The target was a viral type-2 restriction enzyme.

Target sequence: MVKTMTIDEAAKYLRENGVKISKETLSDGIQAEKLPFGVCIETGRSRVFMIFKRLVDKWLEEREEL

Starting antibody Fv, with heavy (HC) and light (LC) chains each numbered sequentially: VH: QVQLQESGPGLVKPSETLSLTCTVSGGSGGFDPPNYGWIRQPPGKGLEWIGSIDYDGNPSYNPSLKSRVTISVDTSKNQFSLKMNSMTAADTAVYYCARLRIIRDDYDPGQSSAVFRYWGQGTLVTVSS VL: QSALTQPPSVSGAPGQRVAISCTGSSANIGASNLVHWYQQLPRTAPKLLIYGNDKRPSGVPDRFSGSQSGTSASLVITGLQPEDEADYFCQSHDSSLNARVFGTGTKVTVL

The predicted pose of the binder on its target:
Amino acid sequence: MVKTMTIDEAAKYLRENGVKISKETLSDGIQAEKLPFGVCIETGRSRVFMIFKRLVDKWLEEREEL
Amino acid sequence: QVQLQESGPGLVKPSETLSLTCTVSGGSGGFDPPNYGWIRQPPGKGLEWIGSIDYDGNPSYNPSLKSRVTISVDTSKNQFSLKMNSMTAADTAVYYCARLRIIRDDYDPGQSSAVFRYWGQGTLVTVSS
Amino acid sequence: QSALTQPPSVSGAPGQRVAISCTGSSANIGASNLVHWYQQLPRTAPKLLIYGNDKRPSGVPDRFSGSQSGTSASLVITGLQPEDEADYFCQSHDSSLNARVFGTGTKVTVL
Repeated sequence: MVKTMTIDEAAKYLRENGVKISKETLSDGIQAEKLPFGVCIETGRSRVFMIFKRLVDKWLEEREEL
Repeated sequence: QVQLQESGPGLVKPSETLSLTCTVSGGSGGFDPPNYGWIRQPPGKGLEWIGSIDYDGNPSYNPSLKSRVTISVDTSKNQFSLKMNSMTAADTAVYYCARLRIIRDDYDPGQSSAVFRYWGQGTLVTVSS
Repeated sequence: QSALTQPPSVSGAPGQRVAISCTGSSANIGASNLVHWYQQLPRTAPKLLIYGNDKRPSGVPDRFSGSQSGTSASLVITGLQPEDEADYFCQSHDSSLNARVFGTGTKVTVL
């Protein structure tokens, strides 16, 4: 099963690991396809986010190994 | 990649204060604002966590050492420091600084842990009169 | 007295399998706290070997594996190599102490 995170969970996880990002910036970044670990699906009046934990982990690891 | 280097005196007199600095370089994330910690190892013995400081600057200390340990961060110099008061011969050890990574469990994301991902080379501190 | 106990030493011939236990309690490993393992080669700093019970960081050979069950964890080295001769430490969180704790350490000797 693919493990996903909420915006709140991902923002906290990123901040814990030194990526200071607001929930709004995270949401906007995923919607604009500037962040590679989630997708945004627009449903009329709202936005639905799917953030994939494995991709967040990979992204964090890449930042430290480069 | 991330590199850490300890600096400070190799010799400390009993009852005096140890002051060590760790300088962090490399890595795409840089120094600011990740998690850092200090660990020590007496010669020929095991590892002991001294304390850590998180991304918000909140320290956590080993309860057995808490009364005499202070960890601080200087982001302008890419450094974090250890001060340990009232040194004794039992405090003779190699002191390591480390950069921590917070990991969360895939199956229980409320479960998290700090792992010591990158270590300095260590500096021997001898407490001798 | 350490919260995580390991055998002081284990040994094996090249190519053999060795296992290192890390015995904890309900306050640490038994509280579902994750276990990490570090390798310390002679006269060097520790290096992360296994994290999150069973995950290998990039660059660690697949002959190293970790597991956790109940209040204990295990590191297994298959196909033992001369360069695996080192000290190995487990590490976890102890919820009652609210502290990071290392195991007592195990020296692996390659015969």

The structures and binding effects described here, however plausible, were computed rather than measured.

## Mutant 1: HC 104 and 112

HC Arg104→Trp + Ser112→Lys, both in CDR-H3, made predicted binding stronger. Arg104 had formed a salt bridge with target Glu16 but sat near the like-charged Lys12. Trp104 kept the Tyr13 packing and backbone hydrogen bond to Lys53, spread across Met5, Glu9, Lys12 and Glu16, and hydrogen-bonded to Glu16. Lys112, where serine had made no steady contact, took over the salt bridge, along with the proximity to Lys12. The pair probably added buried surface without giving up charge pairing, and this mutant became the parent.

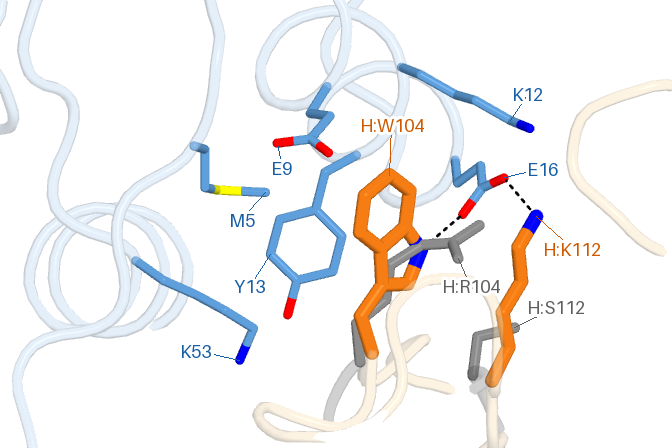
HC Arg104→Trp + Ser112→Lys near target Lys12, Tyr13 and Glu16, with old side chains gray, new ones orange and target residues blue. Here and below, any dashes link polar atoms that lie close in one sampled model; the text follows the consensus of the predictions, so the two can differ.

## Mutant 2: HC 55 and 106

With HC Tyr55→Gln + Asp106→Gln, computed binding went down sharply. In CDR-H2, position 55 traded packing against target Gly18 for packing against Glu16. In CDR-H3, the Asp106 salt bridge to target Lys53 disappeared, and the neutral glutamine only grazed Met1 and Lys3. Losing either the charge or the aromatic ring could have been responsible.

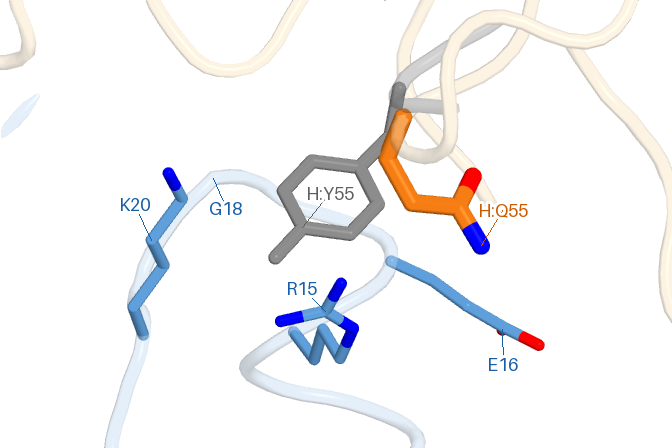
HC Tyr55→Gln beside target Arg15, Glu16, Gly18 and Lys20.

## Mutant 3: HC 101 and 107

HC Arg101→His + Tyr107→Arg was strongly disfavored by the calculation. In the parent's CDR-H3, Arg101 lay against target Glu61 and paired with Glu64, while Tyr107 touched Met1. The mutant could not be placed reliably on the target. Histidine, shorter and mostly uncharged, would be a poor partner for these acidic residues, although the new Arg107 may also have interfered.

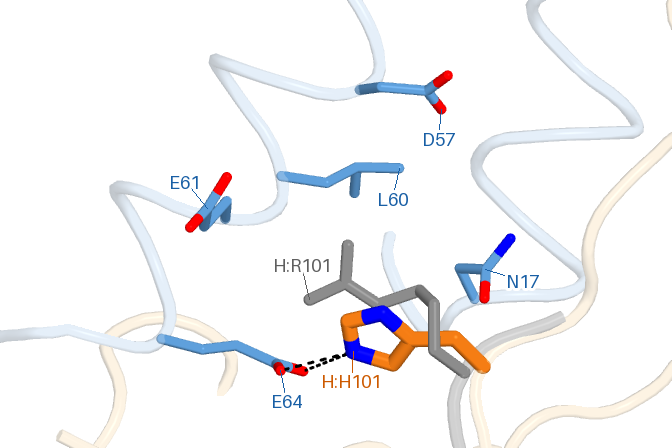
HC Arg101→His with target Asp57, Leu60, Glu61 and Glu64.

## Mutant 4: HC 102

HC Ile102→Val left predicted binding essentially unchanged. Valine preserved both the packing on target Glu16 and the backbone hydrogen bond to Asn17, suggesting that isoleucine's extra carbon mattered little. Salt bridges elsewhere came and went without net benefit, and the parent was retained.

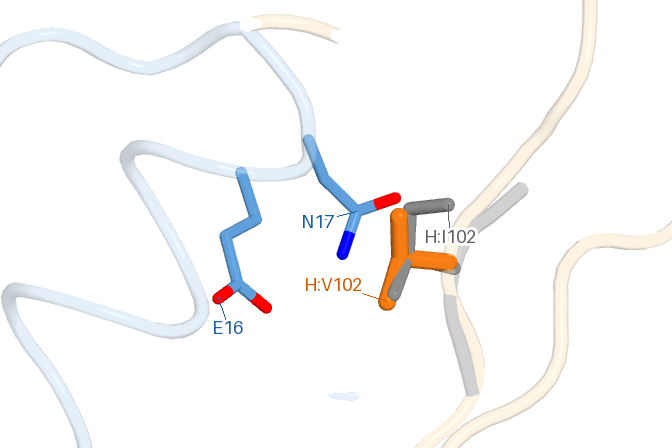
HC Ile102→Val next to target Glu16 and Asn17.

## Mutant 5: HC 104 and 109

HC Trp104→Tyr + Pro109→Gly was predicted to destabilize the complex severely. Trp104 had covered the target surface from Met5 to Glu16, whereas Pro109 had only brushed Lys3. No dependable binding mode emerged. A smaller ring may have covered the patch less well, or glycine may have loosened CDR-H3.

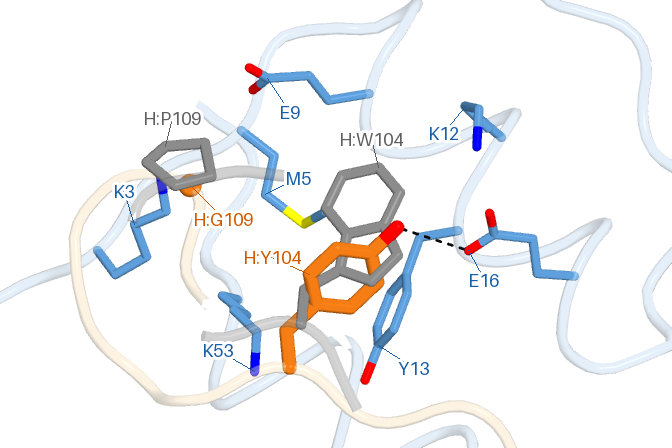
HC Trp104→Tyr + Pro109→Gly with target Lys3, Met5, Tyr13 and Glu16.

## Mutant 6: HC 56 and 104

For HC Asp56→Gly + Trp104→Arg, predicted binding was weaker. Glycine removed a CDR-H2 salt bridge to target Arg15. Arg104 regained its pairing with Glu16 but lost the broad packing of tryptophan, and HC Lys112 lost its own bridge to Glu16. The two cations may have competed for one carboxylate, though their effect could not be separated from the loss of Asp56.

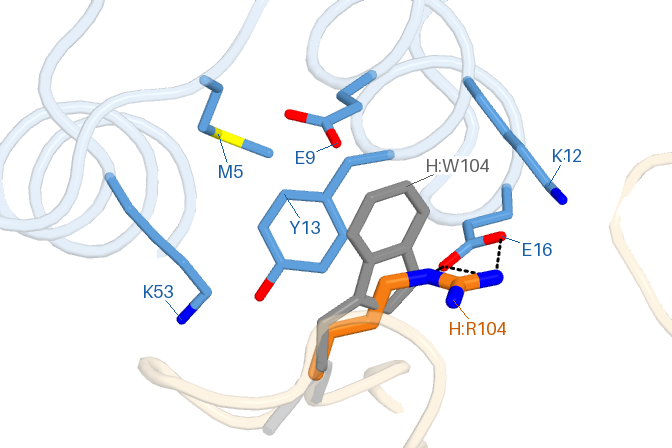
HC Trp104→Arg near target Lys12, Tyr13, Glu16 and Lys53.

## Mutant 7: HC 107

After HC Tyr107→Phe, computed binding stayed about level. Tyrosine had rested on target Met1, and phenylalanine made no persistent contact. Neither the hydroxyl nor this contact appeared important, and the substitution was not kept.

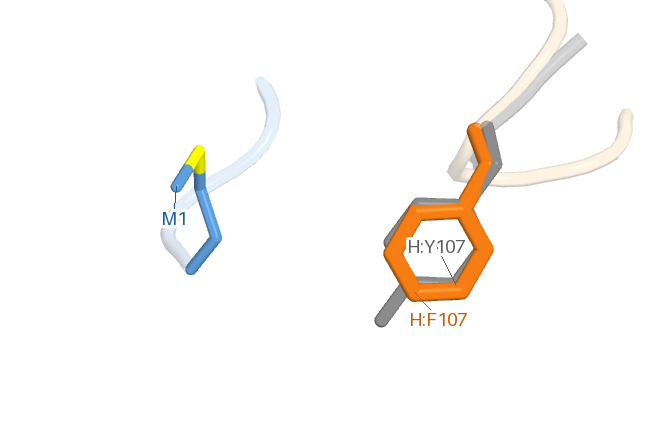
HC Tyr107→Phe beside target Met1.

## Mutant 8: HC 28 and 106

HC Ser28→Gly + Asp106→Val made predicted binding much weaker. In CDR-H1, Ser28 had hydrogen-bonded to the backbone of target Arg63 and touched Leu66, while Asp106 had paired with Lys53. Neither replacement could supply those side-chain polar interactions, and the mutant's position was uncertain. This echoed the earlier loss of Asp106, again with a second substitution clouding the cause.

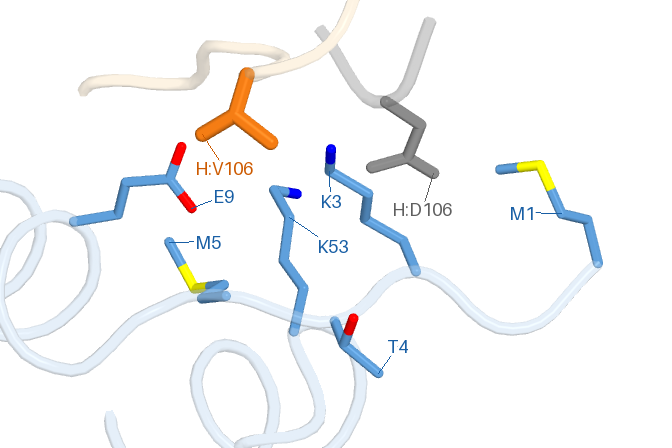
HC Asp106→Val near target Lys3, Met5 and Lys53, with the mutant superimposed on the parent's pose.

## Mutant 9: HC 28 and 101

HC Ser28→Val + Arg101→Lys sent computed binding steeply down. The model found no trustworthy arrangement of the complex. Valine lacked the hydroxyl that had reached the target Arg63 backbone. Lysine kept the charge that had paired with Glu64, but not arginine's reach or its flat, multiply hydrogen-bonding guanidinium. Either difference might have mattered.

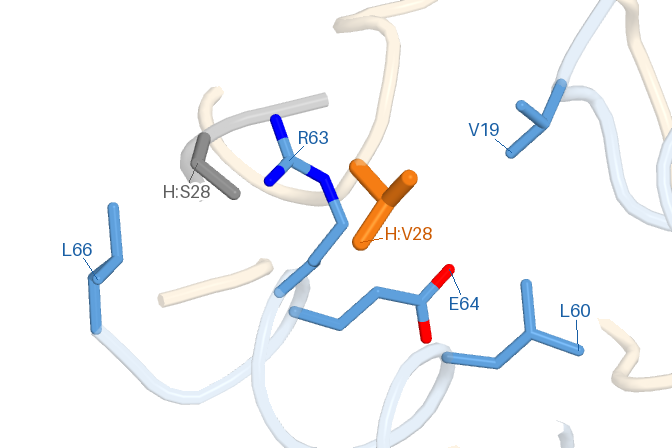
HC Ser28→Val near target Arg63, Glu64 and Leu66, with the mutant overlaid on the parent's pose.

## Mutant 10: HC 34 and 109

HC Pro34→Tyr + Pro109→Leu was predicted to stabilize the complex. Both prolines had barely reached the target. Tyr34 in CDR-H1 now packed against target Asn17 and Gly18, and Leu109 in CDR-H3 against Lys3, Met5 and Lys53. Leucine plausibly suited this site because methionine and the aliphatic stems of lysines offer a nonpolar surface. HC Arg101 also gained a hydrogen bond to Asn17 and a salt bridge to Asp57, while a few other contacts lapsed. This mutant became the parent.

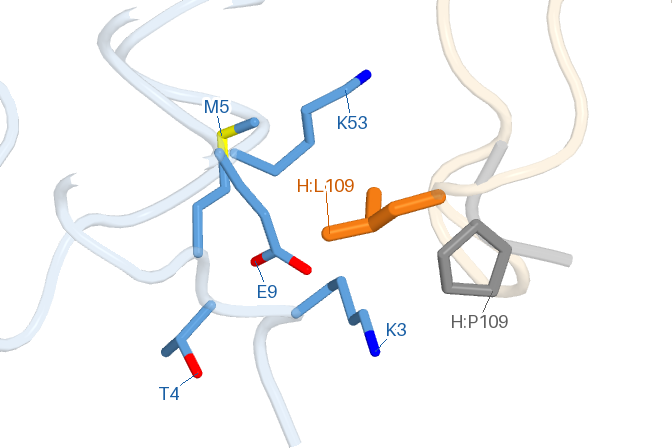
HC Pro109→Leu with target Lys3, Met5 and Lys53.

## Mutant 11: HC 29

The calculation treated HC Gly29→Leu as unfavorable. Neither residue touched the target steadily, so direct contacts did not explain the result. Neighboring CDR-H1 residues gained contacts, while HC Tyr55 lost its packing on target Glu16 and HC Arg101 its packing on Leu60. Replacing the flexible glycine may have reshaped the loop.

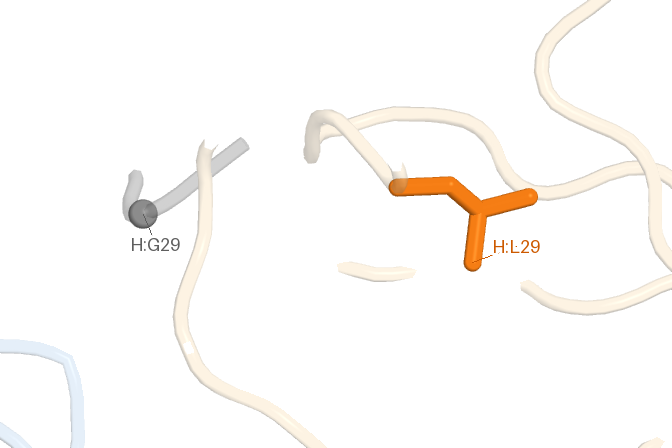
HC Gly29→Leu, with the parent overlaid on the new pose and no target residue close enough to draw.

## Mutant 12: HC 34 and 103

HC Tyr34→Ile + Ile103→Lys was heavily disfavored by the calculation. No reliable pose was obtained. Tyr34 had lain against target Asn17 and Gly18, a surface that branched isoleucine might fit less well than a flat ring. Ile103 had skimmed Tyr13, Lys53 and Asp57, where a new positive charge could have met repulsion as well as attraction.

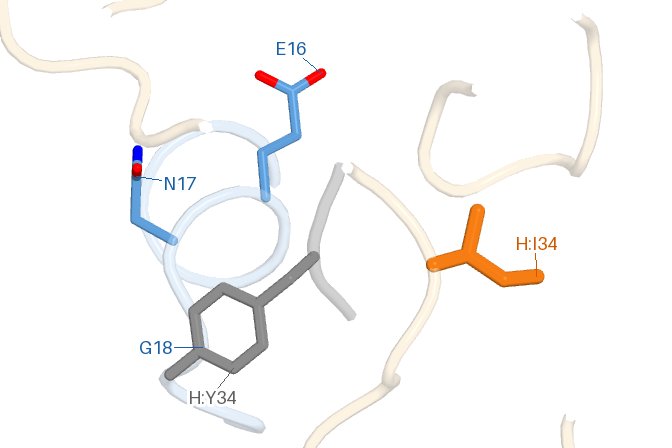
HC Tyr34→Ile near target Glu16, Asn17 and Gly18, with the mutant placed in the parent's pose.

## Mutant 13: HC 107 and 109

With HC Tyr107→Leu + Leu109→Arg, predicted binding was far weaker. Neither new residue held a steady contact. Tyr107 had only grazed target Lys3, but Leu109 had packed against Lys3, Met5 and Lys53. Repulsion between arginine and those lysines was a plausible cause, although it was not tested alone.

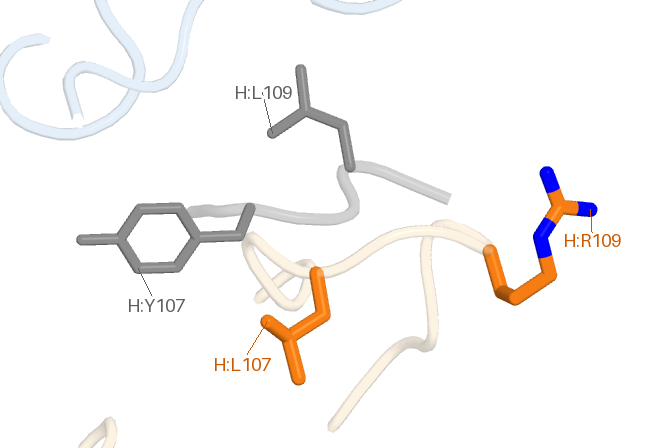
HC Tyr107→Leu + Leu109→Arg, with the parent overlaid on the new pose and no target residue within drawing range.

## Mutant 14: HC 33

HC Pro33→Ala made computed binding go up. Alanine packed on target Gly18 just as proline had. The gain appeared further along CDR-H1, where Ser28 acquired packing and both backbone and side-chain hydrogen bonds with target Arg63. Removing the proline ring perhaps let the loop settle more closely. This mutant became the parent.

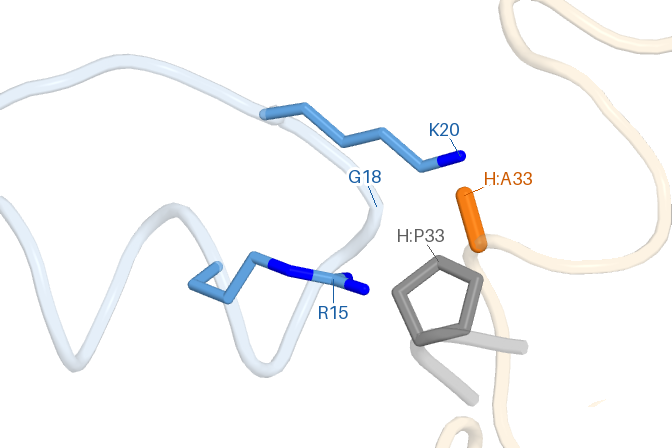
HC Pro33→Ala beside target Arg15, Gly18 and Lys20.

## Mutant 15: HC 109

HC Leu109→Ser was predicted to destabilize the complex. The small, polar serine barely reached target Lys3 and gave up Met5 and Lys53, and HC Tyr34 also lost a hydrogen bond to target Arg63. This single substitution isolated the value of leucine, most likely its nonpolar bulk.

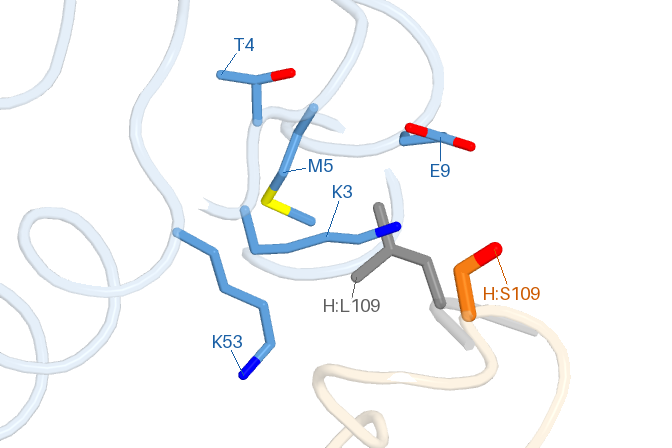
HC Leu109→Ser with target Lys3, Met5 and Lys53.

## Mutant 16: HC 35 and 103

HC Asn35→Ser + Ile103→Val had no clear effect on computed binding. Asn35 in CDR-H1 had only brushed target Glu16, and serine made no lasting contact. Val103 stayed marginally in touch with Tyr13 but not with Lys53 or Asp57. Such slight contacts seemed dispensable, and the parent was retained.

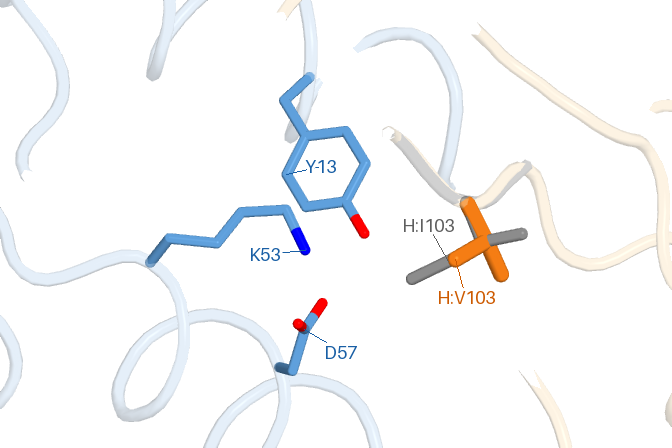
HC Ile103→Val near target Tyr13, Lys53 and Asp57.

## Mutant 17: HC 102 and 112

HC Ile102→Asp + Lys112→Tyr made predicted binding drastically weaker. In the parent, Ile102 packed on target Glu16 and Lys112 formed a salt bridge with it. The mutant could not be positioned with confidence. Together, the substitutions would have put a negative charge beside Glu16 while removing its positive partner.

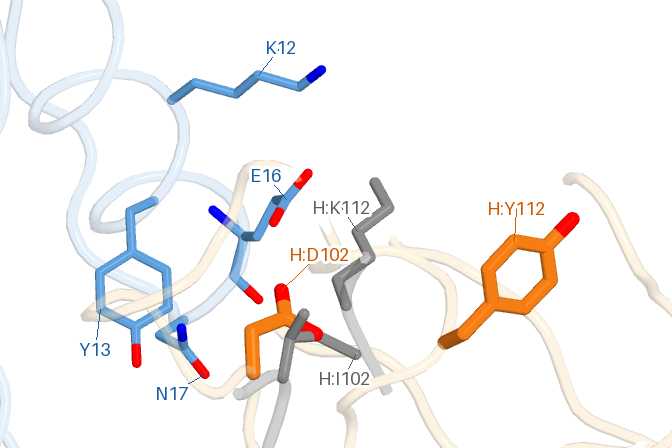
HC Ile102→Asp + Lys112→Tyr near target Lys12, Glu16 and Asn17, with the mutant superimposed on the parent's pose.

## What the predictions favored

The best design was mutant 14, carrying HC Pro33→Ala + Pro34→Tyr + Arg104→Trp + Pro109→Leu + Ser112→Lys. Its predicted binding was far stronger than that of the starting antibody, and its interface was modelled with confidence.

Final sequence: VH: QVQLQESGPGLVKPSETLSLTCTVSGGSGGFDAYNYGWIRQPPGKGLEWIGSIDYDGNPSYNPSLKSRVTISVDTSKNQFSLKMNSMTAADTAVYYCARLRIIWDDYDLGQKSAVFRYWGQGTLVTVSS VL: QSALTQPPSVSGAPGQRVAISCTGSSANIGASNLVHWYQQLPRTAPKLLIYGNDKRPSGVPDRFSGSQSGTSASLVITGLQPEDEADYFCQSHDSSLNARVFGTGTKVTVL

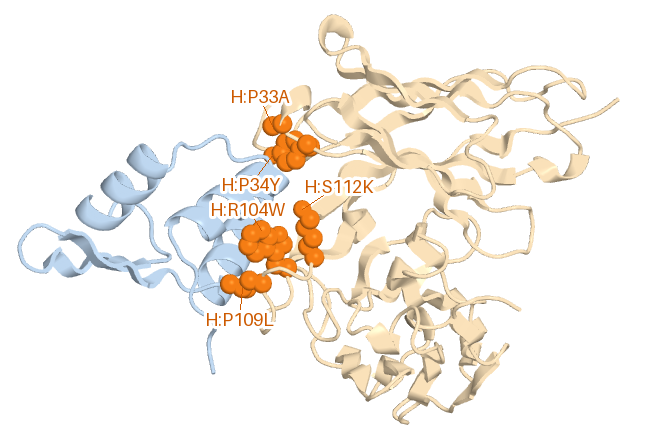
The final complex, with the target pale blue, the binder pale orange and side chains that differ from the start as orange spheres.

CDR-H3 carried most of the modelled interface. The predictions favored a large aromatic at HC 104 over target Met5, Tyr13 and their neighbors, leucine at HC 109 against Lys3, Met5 and Lys53, and isoleucine or valine at HC 102 against Glu16. Complementary charges surrounded this packing: HC Lys112 met target Glu16, HC Asp106 met Lys53, and HC Arg99, Arg101 and Arg117 met Glu64, Asp57 and Glu61, respectively.

In CDR-H1, the favored arrangement had glycine at 29, alanine at 33, Tyr34 against target Asn17 and Gly18, and Ser28 hydrogen-bonded to Arg63. HC Tyr55 covered target Arg15 and Glu16, while LC Ser58 hydrogen-bonded to Glu61 and Glu65.

The calculations argued against bulk at HC 29 and a small polar residue at HC 109. On the less direct evidence of paired substitutions, they also disfavored replacing HC Trp104, Arg101 or Asp106, placing an acid beside target Glu16, or placing a cation between target Lys3 and Lys53. Conservative substitutions at the lightly engaged HC 35, 103 and 107 were tolerated but brought no predicted gain.